# Interface mutations in a minibinder against coenzyme F420-dependent N5,N10-methylene tetrahydromethanopterin reductase

The starting design was a 64-residue minibinder with four strands and a C-terminal helix, modelled against coenzyme F420-dependent N5,N10-methylene tetrahydromethanopterin reductase. All structures and binding outcomes were computed, not measured.

Target sequence: MKFQLLDIIPFYANPLTGEQVSPADRFAQTVEAAVRAEELGFDAVSVGERHAGRFLSSSPTVVLGAIAARTSRVRLNSGVTVLSVLDPVRVAEDYATIDQLSRGRVELTIGKGNEVAQFPLFGLEIDDQWELLAEKYELLRALWRTEELDWPGGEFTRPLRATTTLPRPFDGPPRVWHGSATTLFSAALAARHGDPLFSANAIQPLQNYGVLVDHYRDEYARHGHDPRTAYVGAGAGALFLADTSQEAIEQYGPVYEAIVAATNVPGNNTPFRDIHHAVAEGPALVGTAQQIIDKIGTFHNRLGHDLQSVSLPTTVPFAQQLEILERFATEVIPVLRRELPTTLWTDADPAGARPSGGAAEERAAPALAGAAP

Starting binder sequence: PFFDVAYVTDDGERIKIEVYKNEDDPEGTFTAYVEDSDGEITEMILSPLQLAVFLMIIFFMSMF

A model of the two together, with the target as the first chain:
């Protein structure tokens, strides 16, 4: 199994202490955690995108550029690029630039975005979110695959004449993953294009995500794509690693009970009876290292996923977040990497040769021959 | 508000959430107001720890 660290860069005062770091320190934490994740053996880092609310992730490409300059092996992903509200020309240029800077480490994850306030910010209507995504993705694909592109335009895209975006990607178009939550739309779009799927796997029972992944694989094959390229990523709920099961439940349980009491929260009705049912059957990674290993194994039995994404708990001090990162990397990753093998980002990956993380070039140190400033 | 978000679910449901710190509460609780697409408001009283995990779940709900 491959592992990804995601940061959507939430920015609010700590509810327990009332403390809030500066915006500069919050960005530094994102970059430092990504560098540490690479040192610890994570395979990818991902930066989210938000244009509204209490987040600093309005420019994930700028943050990914900073991470690219400080790393040499990890894949550089978004989670997710809100393509619906963006200009596909700018997306093509920015991610190809990161791809050149990183010598082919870009993985792009697209989504519609669901925060209401961000759509009018870009002069768009949220009711068009799915149509925006589908049309803009067609243009993004065309921009990366065609030089001197003639694009006829559409409802949401302008005509282009003899257009070549620069830079080009490092070694052909980056792999594009599709974020999938609770509807078939993203699964169908990913399967149509022969693209990998990224299941949220964050809130609902595992079976609900499993049905979407099953549909994706069926449609992927129906479109005639090679099933060996049908990679699946999955998220998780909250990560809470503790020394004992009792300690984990004592810290997480009261919080989950508050969420269950809020079962009338529109858009997410958790079907779990109690804390023990939620920890056993829900998407949260709560418990000892062995319990987290077993839970990810349970996810894999249903989803057959290649990439496991996790996020650090922003509710604890950054030093403790780094401790959780180190424990996950040392106690969980080696077991699941061995027991749940995948071809993703290996020499056996059918999408062609992938950079092995550039480790050989790091040892060259001086002004790498093709990488002059 | 201490925190606020408005989002649309995959099913088209419009959700608004506002969170306020209860300034006169010696336990340091927060009040969350959740408005559904019909304008119905649910009120919840949350401890600091309960709010911390509530926010993490809302982040995942609003990610895609």
């Amino acid at each position: 199994m491959k592992f990804q660290l995601l940061d959507i860069i939430p920015f609010y005062a700590n509810p327990l202490t009332g403390e809030q770091v500066s915006p500069a320190d919050r960005f530094a934490q994102t970059v430092e955690a990504a560098v540490r994740a690479e040192e610890l053996g994570f395979d990818a880092v991902s930066v989210g995108e938000r244009h509204a609310g209490r987040f600093l992730s309005s420019s994930p490409t700028v943050v990914l550029g900073a991470i690219a300059a400080r790393t040499s092996r990890v894949r550089l992903n978004s989670g997710v690029t809100v393509l619906s509200v963006l200009d596909p020309v700018r997306v093509a240029e920015d991610y190809a630039t990161i791809d050149q800077l990183s010598r082919g480490r870009v993985e792009l994850t697209i989504g519609k975005g669901n925060e209401v306030a961000q759509f009018p910010l870009f002069g768009l209507e949220i009711d068009d979110q799915w149509e925006l995504l589908a049309e803009k993705y067609e243009l993004l694909r065309a921009l990366w695959r065609t030089e001197e592109l003639d694009w006829p335009g559409g409802e949401f895209t302008r005509p282009l004449r003899a257009t070549t975006t620069l830079p080009r990607p490092f070694d052909g178009p980056p792999r594009v993953w599709h974020g999938s939550a609770t509807t078939l739309f993203s699964a169908a779009l990913a399967a149509r294009h022969g693209d990998p799927l990224f299941s949220a796997n964050a809130i609902q029972p595992l079976q609900n995500y499993g049905v979407l992944v099953d549909h994706y694989r069926d449609e992927y094959a129906r479109h005639g794509h090679d099933p060996r390229t049908a990679y699946v990523g999955a998220g998780a709920g909250a990560l809470f690693l503790a020394d004992t099961s009792q300690e984990a439940i004592e810290q997480y349980g009261p919080v989950y009970e508050a969420i269950v009491a809020a079962t009338n929260v529109p858009g997410n009705n958790t079907p779990f009876r109690d804390i023990h049912h939620a920890v056993a059957e829900g998407p949260a990674l709560v418990g000892t290292a062995q319990q987290i290993i077993d839970k990810i194994g349970t996810f894999h039995n249903r989803l057959g996923h290649d990439l496991q994404s996790v996020s650090l708990p922003t509710t604890v001090p950054f030093a403790q977040q780094l401790e959780i990162l180190e424990r996950f990397a040392t106690e969980v990753i080696p077991v699941l990497r061995r027991e749940l093998p995948t071809t993703l980002w290996t020499d056996a990956d059918p999408a062609g040769a992938r950079p092995s993380g550039g480790a050989a070039e790091e040892r060259a140190a001086p002004a790498l021959a093709g990488a002059a400033p | 508000p201490f925190f606020d978000v408005a989002y649309v679910t995959d099913d088209g449901e419009r959700i608004k959430i506002e969170v306020y710190k209860n300034e006169d509460d010696p336990e340091g609780t927060f009040t969350a107001y959740v408005e559904d697409s019909d304008g119905e408001i649910t009120e919840m009283i949350l401890s600091p720890l309960q709010l911390a995990v509530f926010l993490m779940i809302i982040f995942f709900m609003s990610m895609f």

The binder's first strand formed backbone hydrogen bonds with target Asn114 and Val116, while its N-terminus lay beside target Ala13, Pro15 and Arg54. The helix ran from target Pro15 and Leu16 into a largely nonpolar pocket, where binder Phe64 met target Val80, Phe198 and Ala200. Every mutation below was made in the binder, on the best design so far.

## The helix and the sheet beside it

The first design carried Phe59→Asp, replacing a helix residue whose ring lay against target Ile8, Pro10, Tyr12 and Phe55. It came out ahead in the prediction and became the best design so far. The aspartate gave up Ile8 and Pro10 but still touched Tyr12 and Phe55, kept a backbone hydrogen bond to target Arg50 and added a hydrogen bond to Tyr12. Supplying a partner for the tyrosine hydroxyl may have outweighed the lost nonpolar contact.

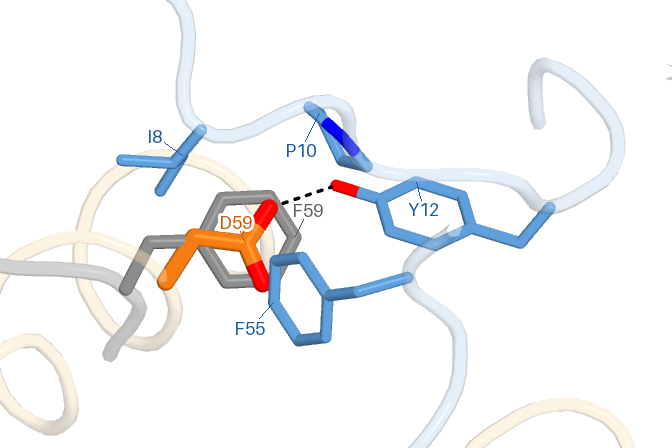
Phe59→Asp, with the old side chain in gray, the new one in orange and target Ile8, Pro10, Tyr12 and Phe55 in blue. Here and below, any dashes link polar atoms that lie close in one sampled model; the text counts only contacts that most of the models share.

Asp10→Ala changed the loop after the first strand, where the aspartate formed a salt bridge with target Lys112, hydrogen-bonded to target Thr182 and touched Thr183. This design fell behind in the prediction. Alanine only grazed the two threonines and made none of the polar bonds, suggesting that the carboxylate had helped anchor the loop.

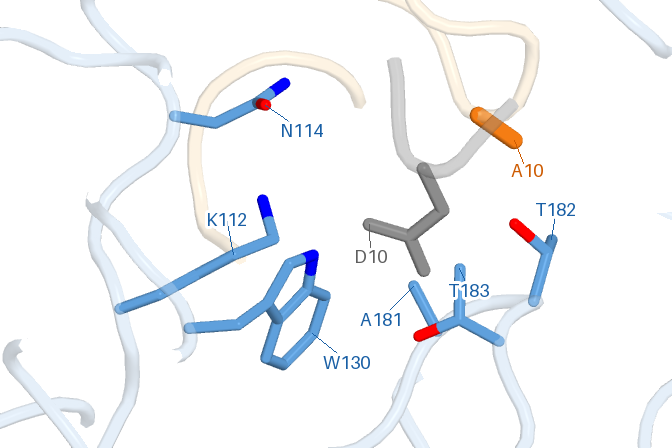
Asp10→Ala among target Lys112, Asn114, Trp130, Ala181, Thr182 and Thr183.

On the fourth strand, Met44→Tyr replaced a side chain resting on target Ala261 and Ala262. The prediction placed it probably behind, and methionine stayed. Tyrosine touched Ala262 and hydrogen-bonded to its backbone but no longer reached Ala261. A flexible chain may have fitted this helical surface more easily than a rigid ring.

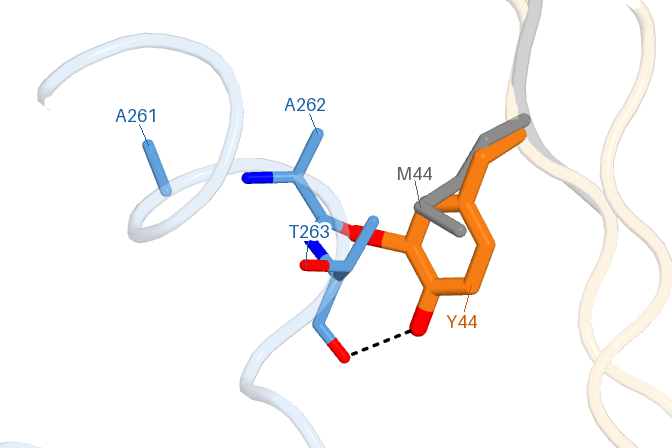
Met44→Tyr beside target Ala261, Ala262 and Thr263.

Leu55→Pro altered a mid-helix residue in contact with target Tyr12. The design came out behind in the prediction. Proline still touched Tyr12, but binder Phe2 lost target Ala13 and Pro15, and binder Asp4 lost its salt bridge to target Arg54. Proline lacks the amide hydrogen that helical bonding requires, so it may have distorted the helix and shifted the neighbouring strand.

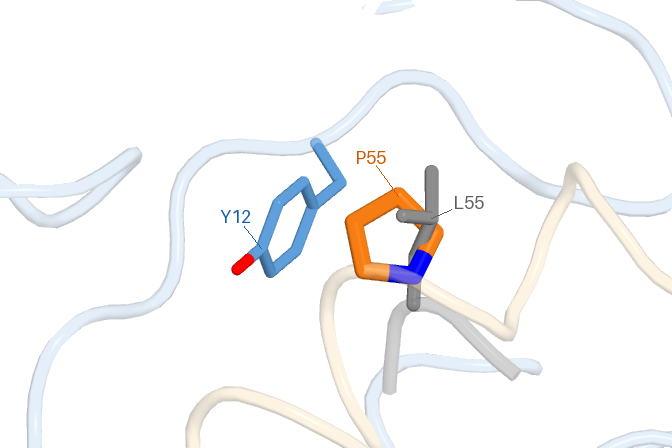
Leu55→Pro near target Tyr12, with the old binder superimposed on the new pose.

## The two ends of the binder

Phe2→Gly removed a ring that lay on target Ala13 and Pro15, at a residue whose backbone hydrogen-bonded to target Arg54. It finished far behind in the prediction. The variant could not be placed reliably on the target, so its contacts were unknown. Losing the nonpolar surface, and loosening the start of the strand, plausibly removed an anchor.

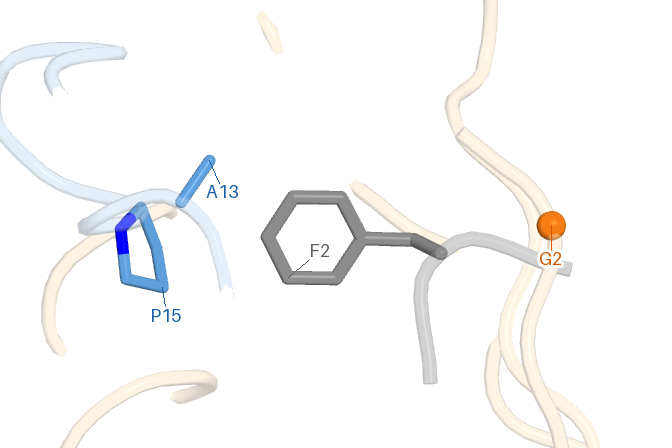
Phe2→Gly beside target Ala13 and Pro15, with the variant superimposed on the earlier design's pose.

Near the other end, Met63→Arg replaced a helix residue nestled against target Leu6 and Ile8. The prediction put this design behind the best so far. Arginine retained Leu6, lost Ile8 and found no salt bridge. An unpaired charge was probably costly among these aliphatic side chains, particularly with target Arg50 nearby.

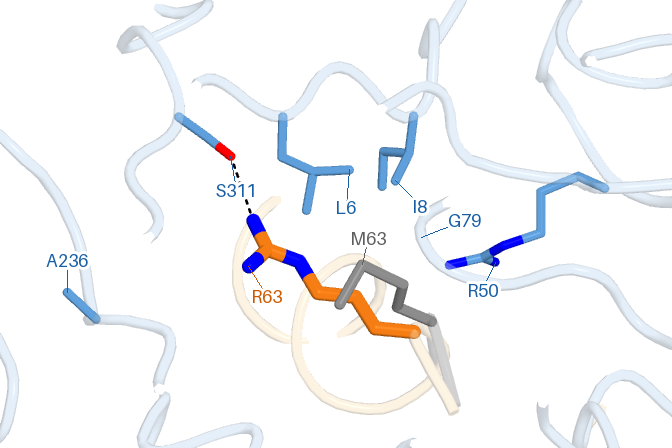
Met63→Arg among target Leu6, Ile8, Arg50, Gly79, Ala236 and Ser311.

Pro1→Glu changed the N-terminal residue, whose backbone hydrogen-bonded to target Arg54. It came out behind in the prediction. Despite its complementary charge, glutamate only brushed Arg54, and the hydrogen bond disappeared. Proline's constrained ring may have held the backbone in position for that bond.

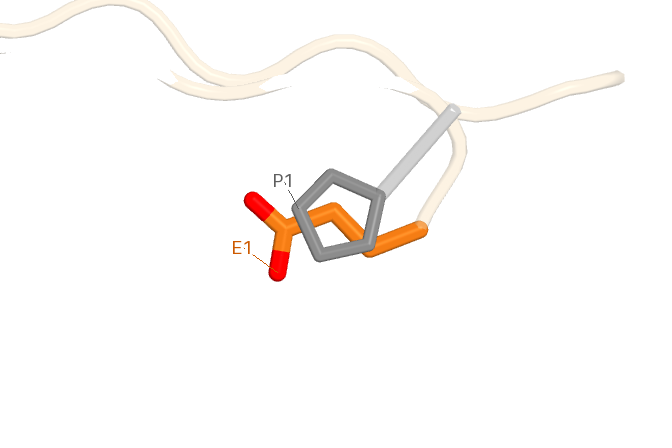
Pro1→Glu, with no target residue close enough to be drawn.

In the first strand, Phe3→Glu replaced a ring lying against target Tyr12 and Arg54. The design trailed in the prediction. Glutamate touched only Arg54, without a salt bridge, and binder Asp4 lost its own bridge to that arginine. Binder Phe2 and Phe30 also parted from target Pro15. The aromatic face seemed to have supported this whole corner in a way that a second acid could not.

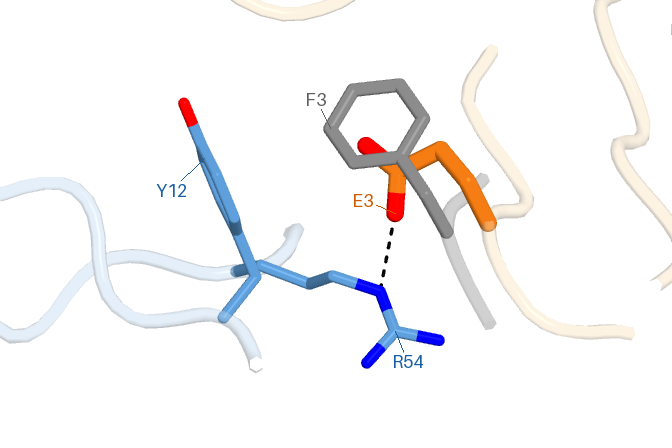
Phe3→Glu beside target Tyr12 and Arg54.

Phe2→Gln put a polar amide in place of the ring on target Ala13 and Pro15. The prediction left it far behind. Glutamine made no persistent contact with the target, and binder Phe30 lost Pro15 too. Because glutamine does not loosen a backbone as glycine does, the two results together pointed to the missing hydrophobic ring as the main cause.

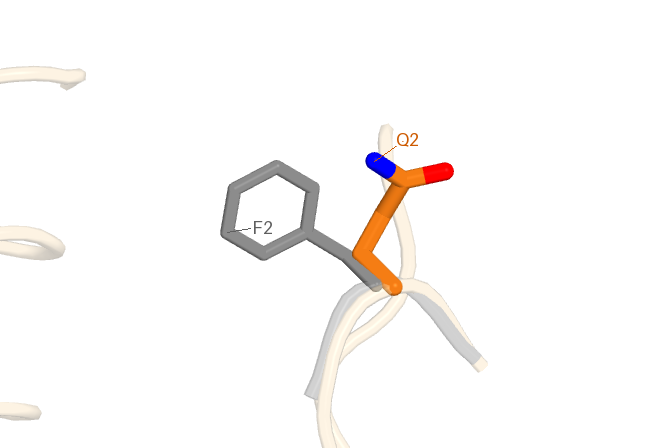
Phe2→Gln, with the old binder superimposed on the new pose and no target residue near enough to be drawn.

## Along the helix

Ser62→Thr added a methyl group to a residue that hydrogen-bonded to target Arg50. This design moved ahead in the prediction, and Thr62 was carried forward with Asp59. Threonine kept the bond and gained no new partner, while binder Met44 and Met56 lost some target contacts. The contacts therefore did not explain the gain, although the branched side chain might have steadied the hydroxyl.

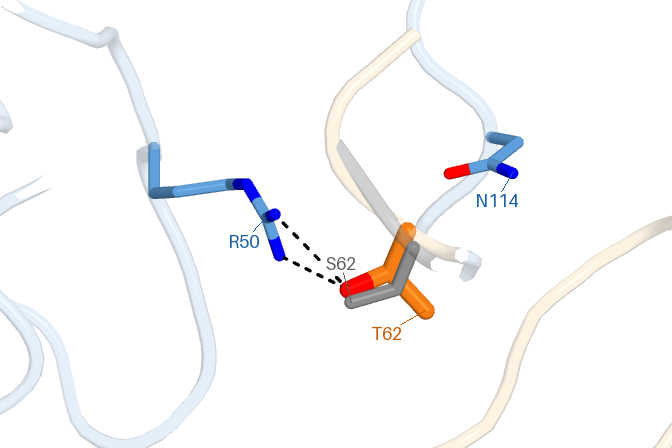
Ser62→Thr beside target Arg50 and Asn114.

Ala52→Arg lengthened a small side chain that touched target Pro15 early in the helix. It came out behind in the prediction. Arginine kept Pro15, reached target Leu16 and Thr315, and hydrogen-bonded to both the side chain and backbone of Thr315. These added contacts did not account for the result; confining a long, charged side chain and stripping away its water may have cost more than they returned.

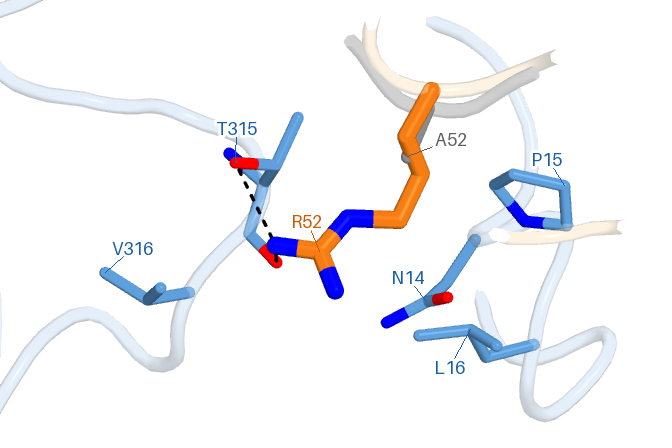
Ala52→Arg among target Asn14, Pro15, Leu16, Thr315 and Val316.

Met63→Gly deleted the side chain that met target Leu6 and Ile8. The prediction ranked the design behind. Glycine only skimmed target Arg50, Val80 and Asn114, and binder Thr62 lost its hydrogen bond to Arg50. Taken with the arginine variant, this suggested that the site favored nonpolar bulk, and glycine may also have frayed the helix end.

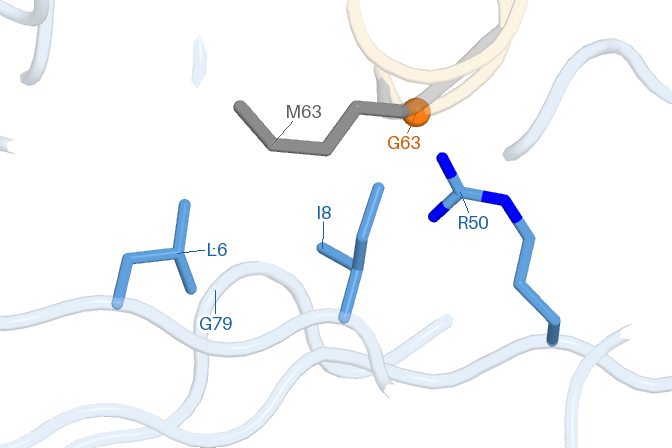
Met63→Gly among target Leu6, Ile8, Arg50 and Gly79.

## The first strand and the patch around target Pro15

Phe3→Tyr added a hydroxyl to a ring that, in the best design so far, rested on target Tyr12 alone. It came out ahead in the prediction and was kept. Tyrosine touched both Tyr12 and target Arg54, and binder Met63 gained target Gly79, although binder Phe2 lost its backbone bond to Arg54. Unlike glutamate, tyrosine preserved the aromatic face, and its extra reach may have helped it lie along the arginine. No hydrogen bond to the target was seen for the hydroxyl.

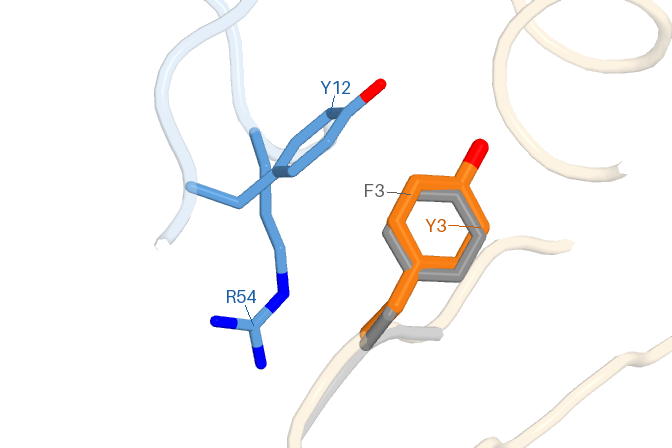
Phe3→Tyr beside target Tyr12 and Arg54.

Leu51→Ala shortened a helix residue that touched target Pro15. The design came out about level in the prediction, and leucine was retained. Alanine still reached Pro15, which suggested that the rest of the leucine contributed little to predicted binding.

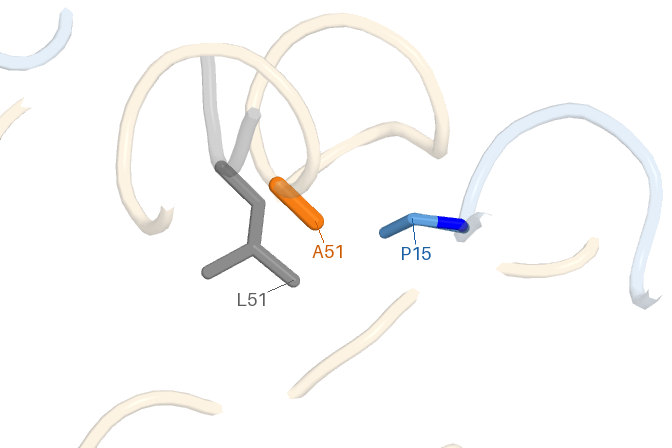
Leu51→Ala next to target Pro15.

At the end of the first strand, Thr9→Asn replaced a residue lying against target Gly267. The prediction was essentially a tie, so threonine stayed. Asparagine hydrogen-bonded to the Gly267 backbone, but neighbouring binder Asp10 lost its salt bridge to target Lys112. The gain and the loss may have cancelled.

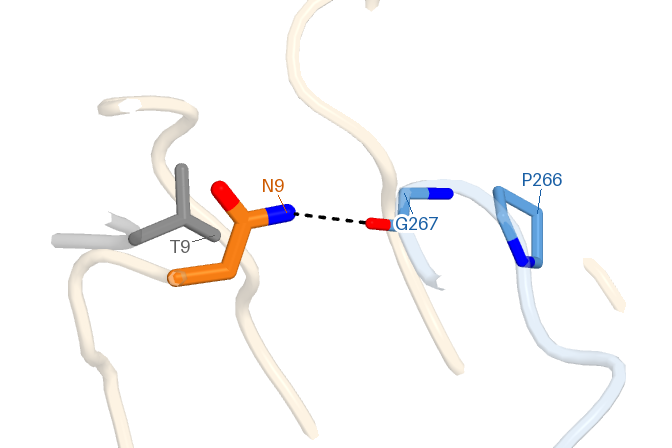
Thr9→Asn beside target Pro266 and Gly267.

Phe30→Ala removed a third-strand ring that also touched target Pro15. It ran about even in the prediction and was not adopted. Alanine had no lasting target contact, while binder Phe2 traded Pro15 for target Tyr12 and binder Asp10 and Met61 gained hydrogen bonds. These adjustments may have compensated for the missing ring.

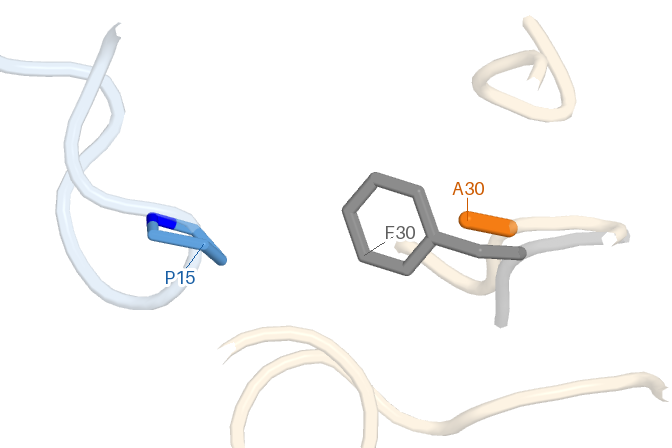
Phe30→Ala next to target Pro15.

## The interface as a whole

The best design overall combined Phe59→Asp + Ser62→Thr + Phe3→Tyr. It came out far ahead of the starting design in the prediction, with a confidently modelled interface.

Final binder sequence: PFYDVAYVTDDGERIKIEVYKNEDDPEGTFTAYVEDSDGEITEMILSPLQLAVFLMIIDFMTMF

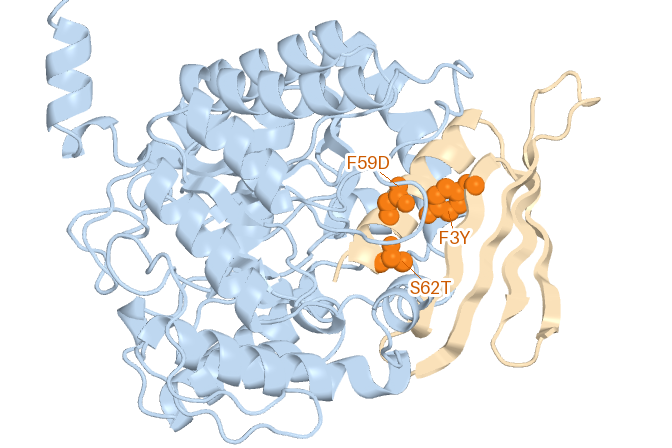
The whole final complex, with the target in pale blue, the binder in pale orange and side chains that differ from the start as orange spheres.

The predictions favored a binder held at both ends of its chain. At the N-terminus they preferred proline at position 1, phenylalanine at position 2 against target Ala13 and Pro15, and an aromatic ring at position 3, best as tyrosine, against target Tyr12 and Arg54. Position 2 was the most sensitive of those tested. Toward the C-terminus they favored aspartate at 59 bonding to target Tyr12, threonine at 62 bonding to target Arg50, and nonpolar methionine at 63 against target Leu6 and Ile8. Between the ends, aspartate at 10 suited target Lys112 and Thr182. The first strand's backbone pairing and binder Phe64 persisted in the final design but were not tested directly.

Binder positions 9, 30 and 51 tolerated the substitutions tried. The predictions argued against removing the N-terminal rings or the carboxylate at 10, placing proline in mid-helix, leaving position 63 without a side chain, introducing arginine at 52 or 63 and, less certainly, using tyrosine at 44. Added hydrogen bonds alone did not reliably improve predicted binding.